The target was menaquinone-dependent protoporphyrinogen IX oxidase from Clostridia.

Target sequence: MKRVVVYNSKTGFSEKYGKWIAEELACKAVSYKEITQQRLKENDVIIYGAGIMAGKISGWEKVKKMPELNGKKLILYAVGGMPMKAEEAILTVKDNNLTKEEQKEIPFFYLEGGINFEKMGFIPRIMLKTMYKVMKKKKEKTQQDMEMISLFEKSSDNSSKENIKPLIICAKQI

Starting minibinder: MRKILKEMVEEIADIQENNGGITEEQLVEILESKIEEAEKQHSGSILTFMLDMFDVLQDYDEDPEEVREQFDD

The two are predicted to dock like this:
Amino acid sequence: MKRVVVYNSKTGFSEKYGKWIAEELACKAVSYKEITQQRLKENDVIIYGAGIMAGKISGWEKVKKMPELNGKKLILYAVGGMPMKAEEAILTVKDNNLTKEEQKEIPFFYLEGGINFEKMGFIPRIMLKTMYKVMKKKKEKTQQDMEMISLFEKSSDNSSKENIKPLIICAKQI
Amino acid sequence: MRKILKEMVEEIADIQENNGGITEEQLVEILESKIEEAEKQHSGSILTFMLDMFDVLQDYDEDPEEVREQFDD
Repeated sequence: MKRVVVYNSKTGFSEKYGKWIAEELACKAVSYKEITQQRLKENDVIIYGAGIMAGKISGWEKVKKMPELNGKKLILYAVGGMPMKAEEAILTVKDNNLTKEEQKEIPFFYLEGGINFEKMGFIPRIMLKTMYKVMKKKKEKTQQDMEMISLFEKSSDNSSKENIKPLIICAKQI
Repeated sequence: MRKILKEMVEEIADIQENNGGITEEQLVEILESKIEEAEKQHSGSILTFMLDMFDVLQDYDEDPEEVREQFDD
């Protein structure tokens, strides 16, 4: 089966994952902004991935309505800041983005991203400053709180090729 | 909680449109207000909500109009 990865990335993590997935599947990774009708029609499996914004996977509502995807196999991945262990929160993202019927046909995978201070603009930088201030002022800190405070003090990249393995297995078995 | 995130985005956008930008002080005031509002609703971990705010603001910084459109439904 011919496969293509379509990524919609603003911070670079969805693109990074998309390129890793394409490498493992020996297929193309293309940006959502550059995708064509012909590229979609030429492939049997479309792997779409993007970041999460307010519980919604960026661009997914537009993509899933594209007529070029009729009869295609779809795989969806989402990239966010939540730990991959956060099962209830991840399930909420899945439920927010896929109907019960879509969940039967479209495998969904959550992938953990990161923080890059060097590429961060003014607004998100001030948000991190604010988060740091709020967390430092807490009187009763859990171990999770302390770990998050240290993450805000430096750039981190929590992405890993290990994280895509379930998606790769799924894509090869369809 | 989605309502709070929408209000955050619209308040930032209003200041940027009216003033040709937003200062650190104006931005901090908005952000702290939304964190306080979220704390009063007791709708989960404030850390999780702040991470949601951060994710939204990263996307907003790159494409404000797309983010604002995703909240309109």

Every structure and binding effect described here was computed, not measured.

The first step, F54L/Q70V, left predicted binding about unchanged. In binder helix 3, the smaller L54 still reached target P124, M127 and M131 but gave up M120 and L128. V70, in helix 4, lay against target M53 as the glutamine had. An aromatic ring at 54 therefore seemed dispensable. The starting design remained the template, the best design so far and the basis for the next step.

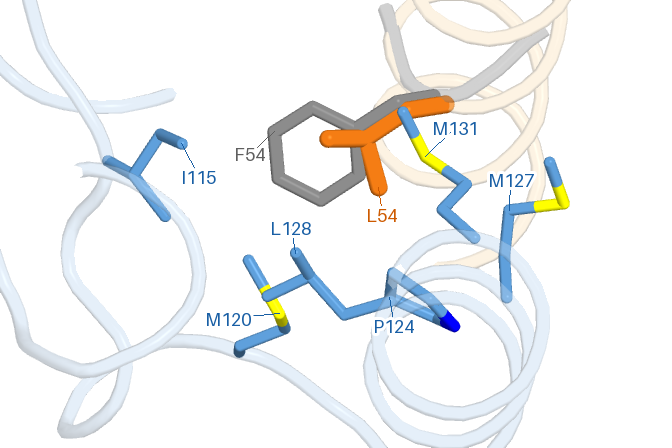
F54L is shown with the old side chain in gray, the new one in orange, and target residues including M120, P124, M127 and M131 in blue. Each close-up shows one of several predicted models, with close polar atoms joined by dashes; the discussion ignores those that don't recur across predictions.

E32P/D55A/D61E/Q70V ranked better and became the template. Binder D61 had touched target P124, whereas the longer E61 lay along target G121, F122 and I123 and hydrogen-bonded to the backbone of the latter two. Exposed amides at the start of a helix suit a carboxylate, so this may have helped, though no substitution was tested alone. P32 traded a salt bridge with target K133 for contact with T130, A55 stayed peripheral, and V70 still met target M53.

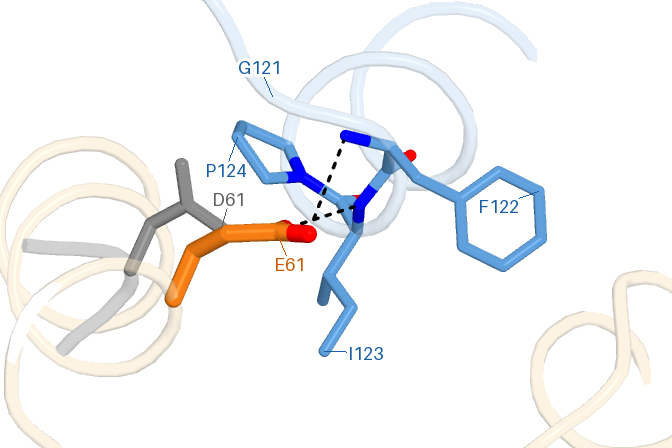
D61E is shown beside target G121, F122, I123 and P124.

D52L/F54Q was predicted to stabilize the complex, and both substitutions were carried forward. In helix 3, D52 had only grazed target A54 and G55, while L52 settled against target M82, A89 and T92, a surface plausibly better suited to leucine than to a charge. Q54 covered less of the hydrophobic patch than phenylalanine, lying against target M120, L128 and F152. The binder also shifted, so the gain may have reflected its overall placement.

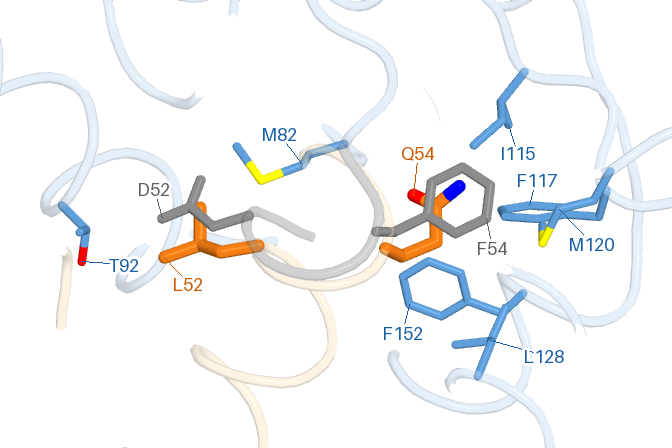
F54Q and D52L are shown with target M82, T92, M120, L128 and F152.

With I12L/L52Y, predicted binding was far weaker, and the template was kept. In helix 1, L12 lost the isoleucine's contact with target I123. Y52 left the leucine's site for target I52 and A54 as the binder moved, suggesting that the bulky ring fitted that site poorly.

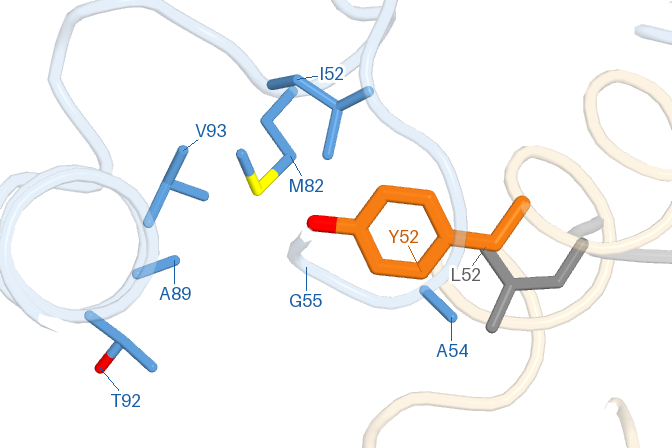
L52Y is shown among target I52, A54, M82, A89 and T92.

R2W/P32R outperformed the template by a wide margin in silico and replaced it. In helix 1, R2 had hydrogen-bonded to the backbone of target A54 but sat near the positive K56. W2 instead spread over target G55, T92, V93 and N96. In helix 2, where proline no longer made a steady contact, R32 approached the like charge of target K137. Tryptophan's broad packing and the relief of repulsion at position 2 thus seemed the likelier source of the gain, although the pair was never separated.

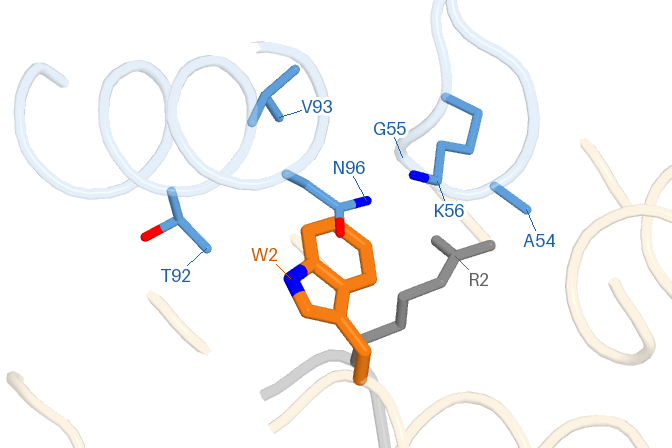
R2W is shown with target G55, K56, T92, V93 and N96.

M1L/W2S/T48Y/Q58W was computed to be strongly unfavorable. Neither L1 nor S2 held steadily to the target, so the tryptophan's packing was gone. T48 had hydrogen-bonded to target E88 and touched A89, whereas Y48 merely brushed target M148. W58 kept the glutamine's contact with target P124. The binder shifted, perhaps because two anchors were removed together.

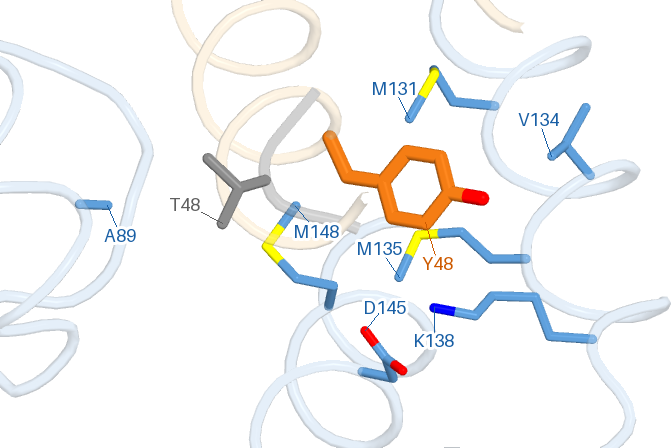
T48Y is shown near target A89, M135, D145 and M148.

G44A/V70D ranked worse. Binder loop position 44 only skimmed target E88 with either residue. V70 had come to rest on target A54 and K56, and D70 largely withdrew from that surface, probably because a carboxylate is costly to strip of water and replaces nonpolar packing poorly.

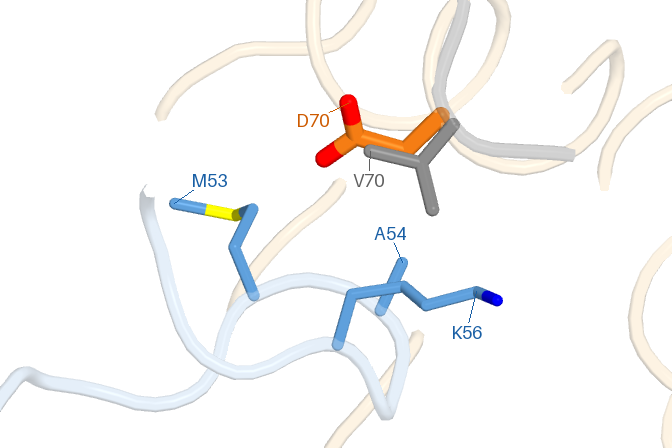
V70D is shown beside target M53, A54 and K56.

E24L/R32T/M50I/M53V underperformed badly in silico, and the binder could not be placed reliably. In the template, E24 formed a salt bridge with target K129, M50 nestled among target M127, M131, V134 and M135, and binder M53 touched target M127. Losing the bridge may have hurt, as may exchanging flexible methionines for β-branched residues in a helix.

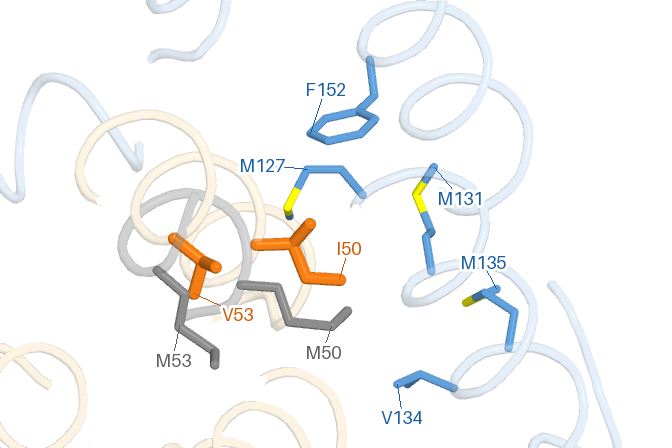
Binder M50I and M53V are shown with target M127, M131, V134 and M135.

L27I/T48D/L52A/F71L was predicted to destabilize the complex greatly. I27 and L71 kept their predecessors' partners. D48 hydrogen-bonded to the backbone of target E88 and A89 but brought its charge close to that glutamate, while A52 was too short to cover target M82, A89 and T92. Repulsion and lost packing were both plausible causes.

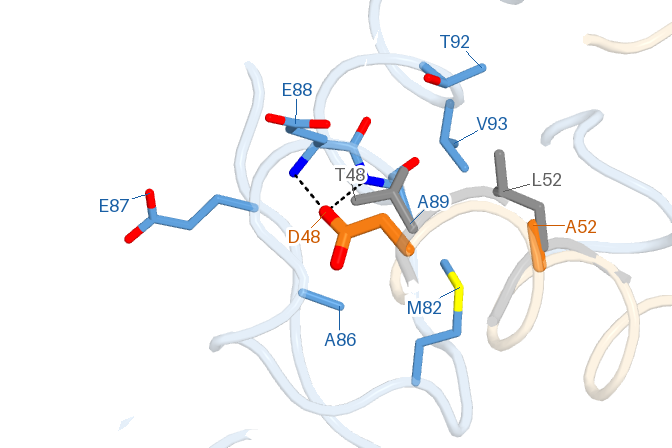
T48D and L52A are shown with target M82, E88, A89 and T92.

R32Y/L51F/Q54H/E61K gave weaker predicted binding. Y32 gained contact with target T130 and V134, and F51 reached beyond target F152 to residues including M82 and M148. K61 stayed on target G121 and P124 and added a bond to the K119 backbone. However, H54 lacked the hydrogen bonds that Q54 now made to the backbone of target P124 and L128. Their loss may have outweighed the extra packing, but the contacts did not clearly explain the result.

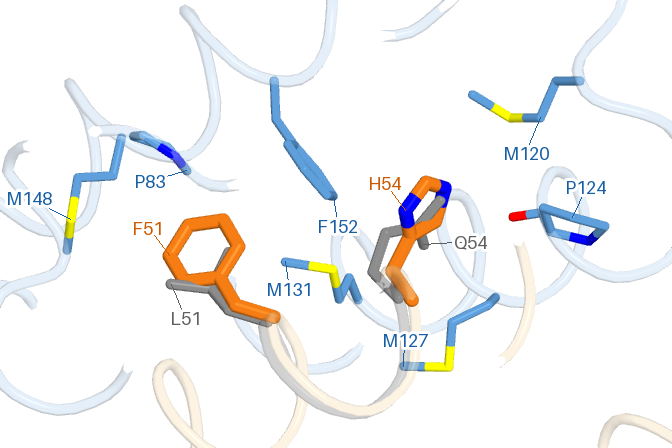
Q54H and L51F are shown among target P124, M127, M131, M148 and F152.

L31F/L51Y/L57R/Q58S ranked far worse. F31 kept the leucine's partners, but Y51 moved from target F152 toward M82 and A86, and S58 let go of target P124. R57 replaced a leucine lying on target I123 and M127 and put a charge among target I115, P124, M127 and L128. That nonpolar setting probably suited arginine poorly, and the binder changed position.

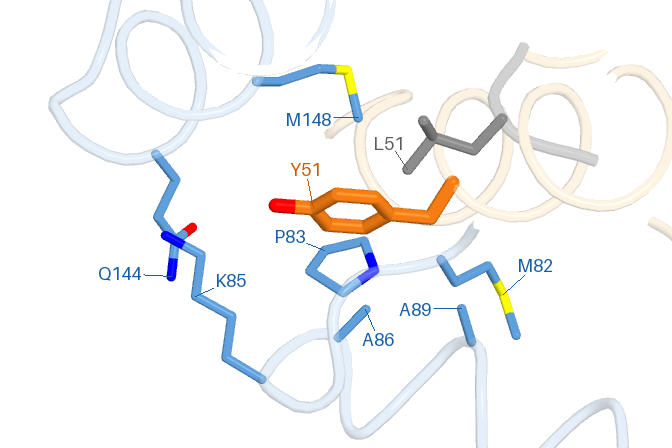
L51Y is shown with target M82, P83, A86, A89 and M148.

L31K/M53F/E66K/F71I was computed to be highly unfavorable, with no dependable bound arrangement. The template's contacts suggested two problems. K31 put a charge where leucine had covered target I126, M127 and T130, and K66 reversed the charge that had paired with target K10.

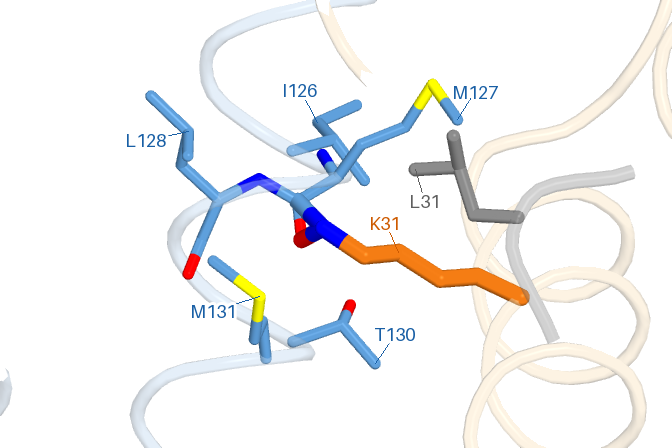
L31K is shown beside target I126, M127 and T130.

For E24A/F71H, predicted binding was much weaker, and the binder's placement was again uncertain. Alanine could not reproduce E24's salt bridge to target K129 and offered little to F122 and I126. Histidine was more polar than the F71 ring that had rested on target A54. Either change could have been responsible.

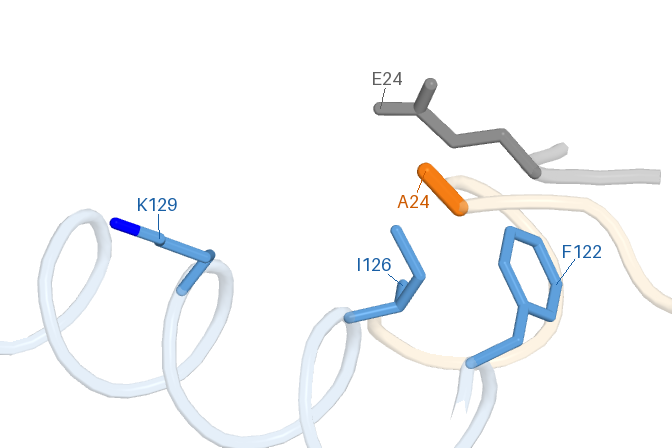
E24A is shown with target F122, I126 and K129.

W2R/I15V/Q54F/E66A greatly underperformed the template in silico. R2 returned to target A54 and K56, leaving the tryptophan's site. F54 packed broadly but could not make glutamine's hydrogen bonds, and A66 lost the salt bridge to target K10. Position 15 had no lasting target contact either way, so the other three changes were the likelier causes.

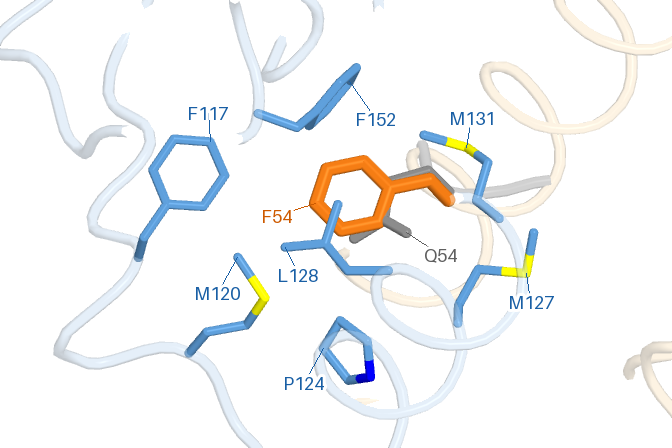
Q54F is shown among target M120, P124, M127, L128 and F152.

Q54N/F71Y was predicted to destabilize the complex. Y71 lay on target A54 as phenylalanine had. N54, one methylene shorter than glutamine, touched only target M127 and lost both backbone hydrogen bonds, suggesting that an amide here needed glutamine's reach.

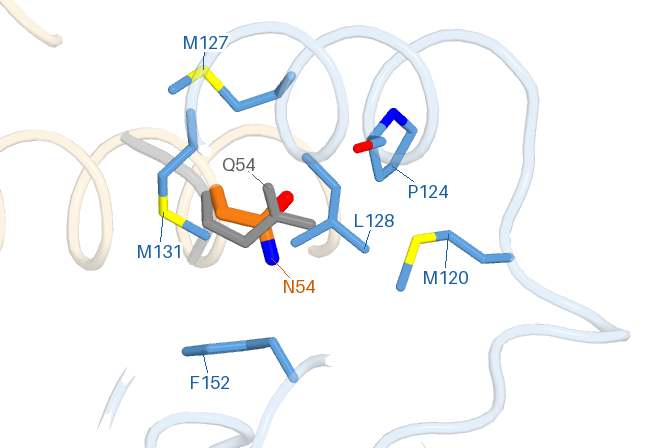
Q54N is shown with target P124, M127, L128 and M131.

Q16K/E24D/L31P/D59E ranked much worse. K16 stayed peripheral, and E59 preserved the aspartate's contacts with target M53 and the A54 backbone. The damage more likely arose in binder helix 2, where the shorter D24 lost the bridge to target K129. P31 there retained only target M127 and may also have distorted the helix.

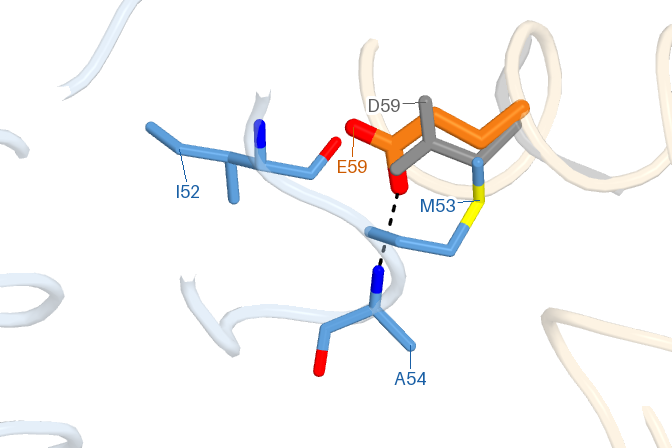
D59E is shown beside target I52, M53 and A54.

The best design overall was the template that emerged from R2W/P32R. It carried R2W/E32R/D52L/F54Q/D55A/D61E/Q70V relative to the start, ranked far better than that design, and had a confidently predicted interface.

Final sequence: MWKILKEMVEEIADIQENNGGITEEQLVEILRSKIEEAEKQHSGSILTFMLLMQAVLQDYEEDPEEVREVFDD

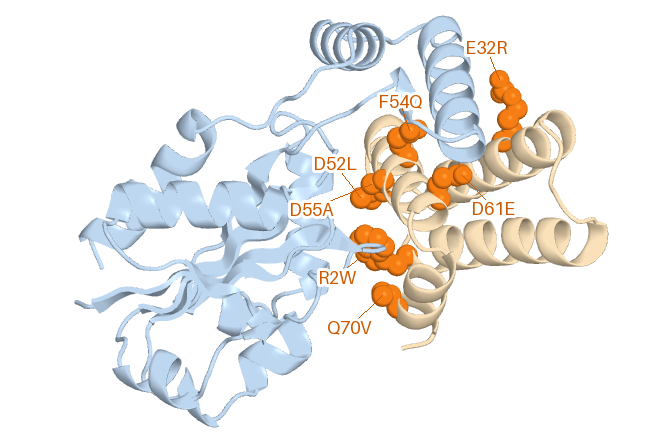
The final complex is shown with the target in pale blue, the binder in pale orange, and side chains that differ from the start as orange spheres.

The predictions favored a binder that covered the target's methionine-rich hydrophobic face, from F122 to M135 plus M148 and F152, with aliphatic or flexible side chains: binder L27, L31, L47, M50, L51, M53 and L57. Within that face, they favored glutamine at binder position 54, long enough to hydrogen-bond to the target backbone. On the adjoining target surface around E88, A89 and T92, the preferred binder residues were a broad aromatic at 2, leucine at 52 and a small, neutral hydrogen-bonding residue at 48. At the edges, binder E24 and E66 paired with target K129 and K10, E61 lay by target G121, and the nonpolar V70 and F71 covered target A54.

Because substitutions always came in groups, these individual preferences remained inferences. The predictions disfavored designs that put charges into the hydrophobic face or an acid beside target E88, placed proline at binder position 31, shortened the side chains making key polar bonds, or replaced binder L51 or L52 with an aromatic ring.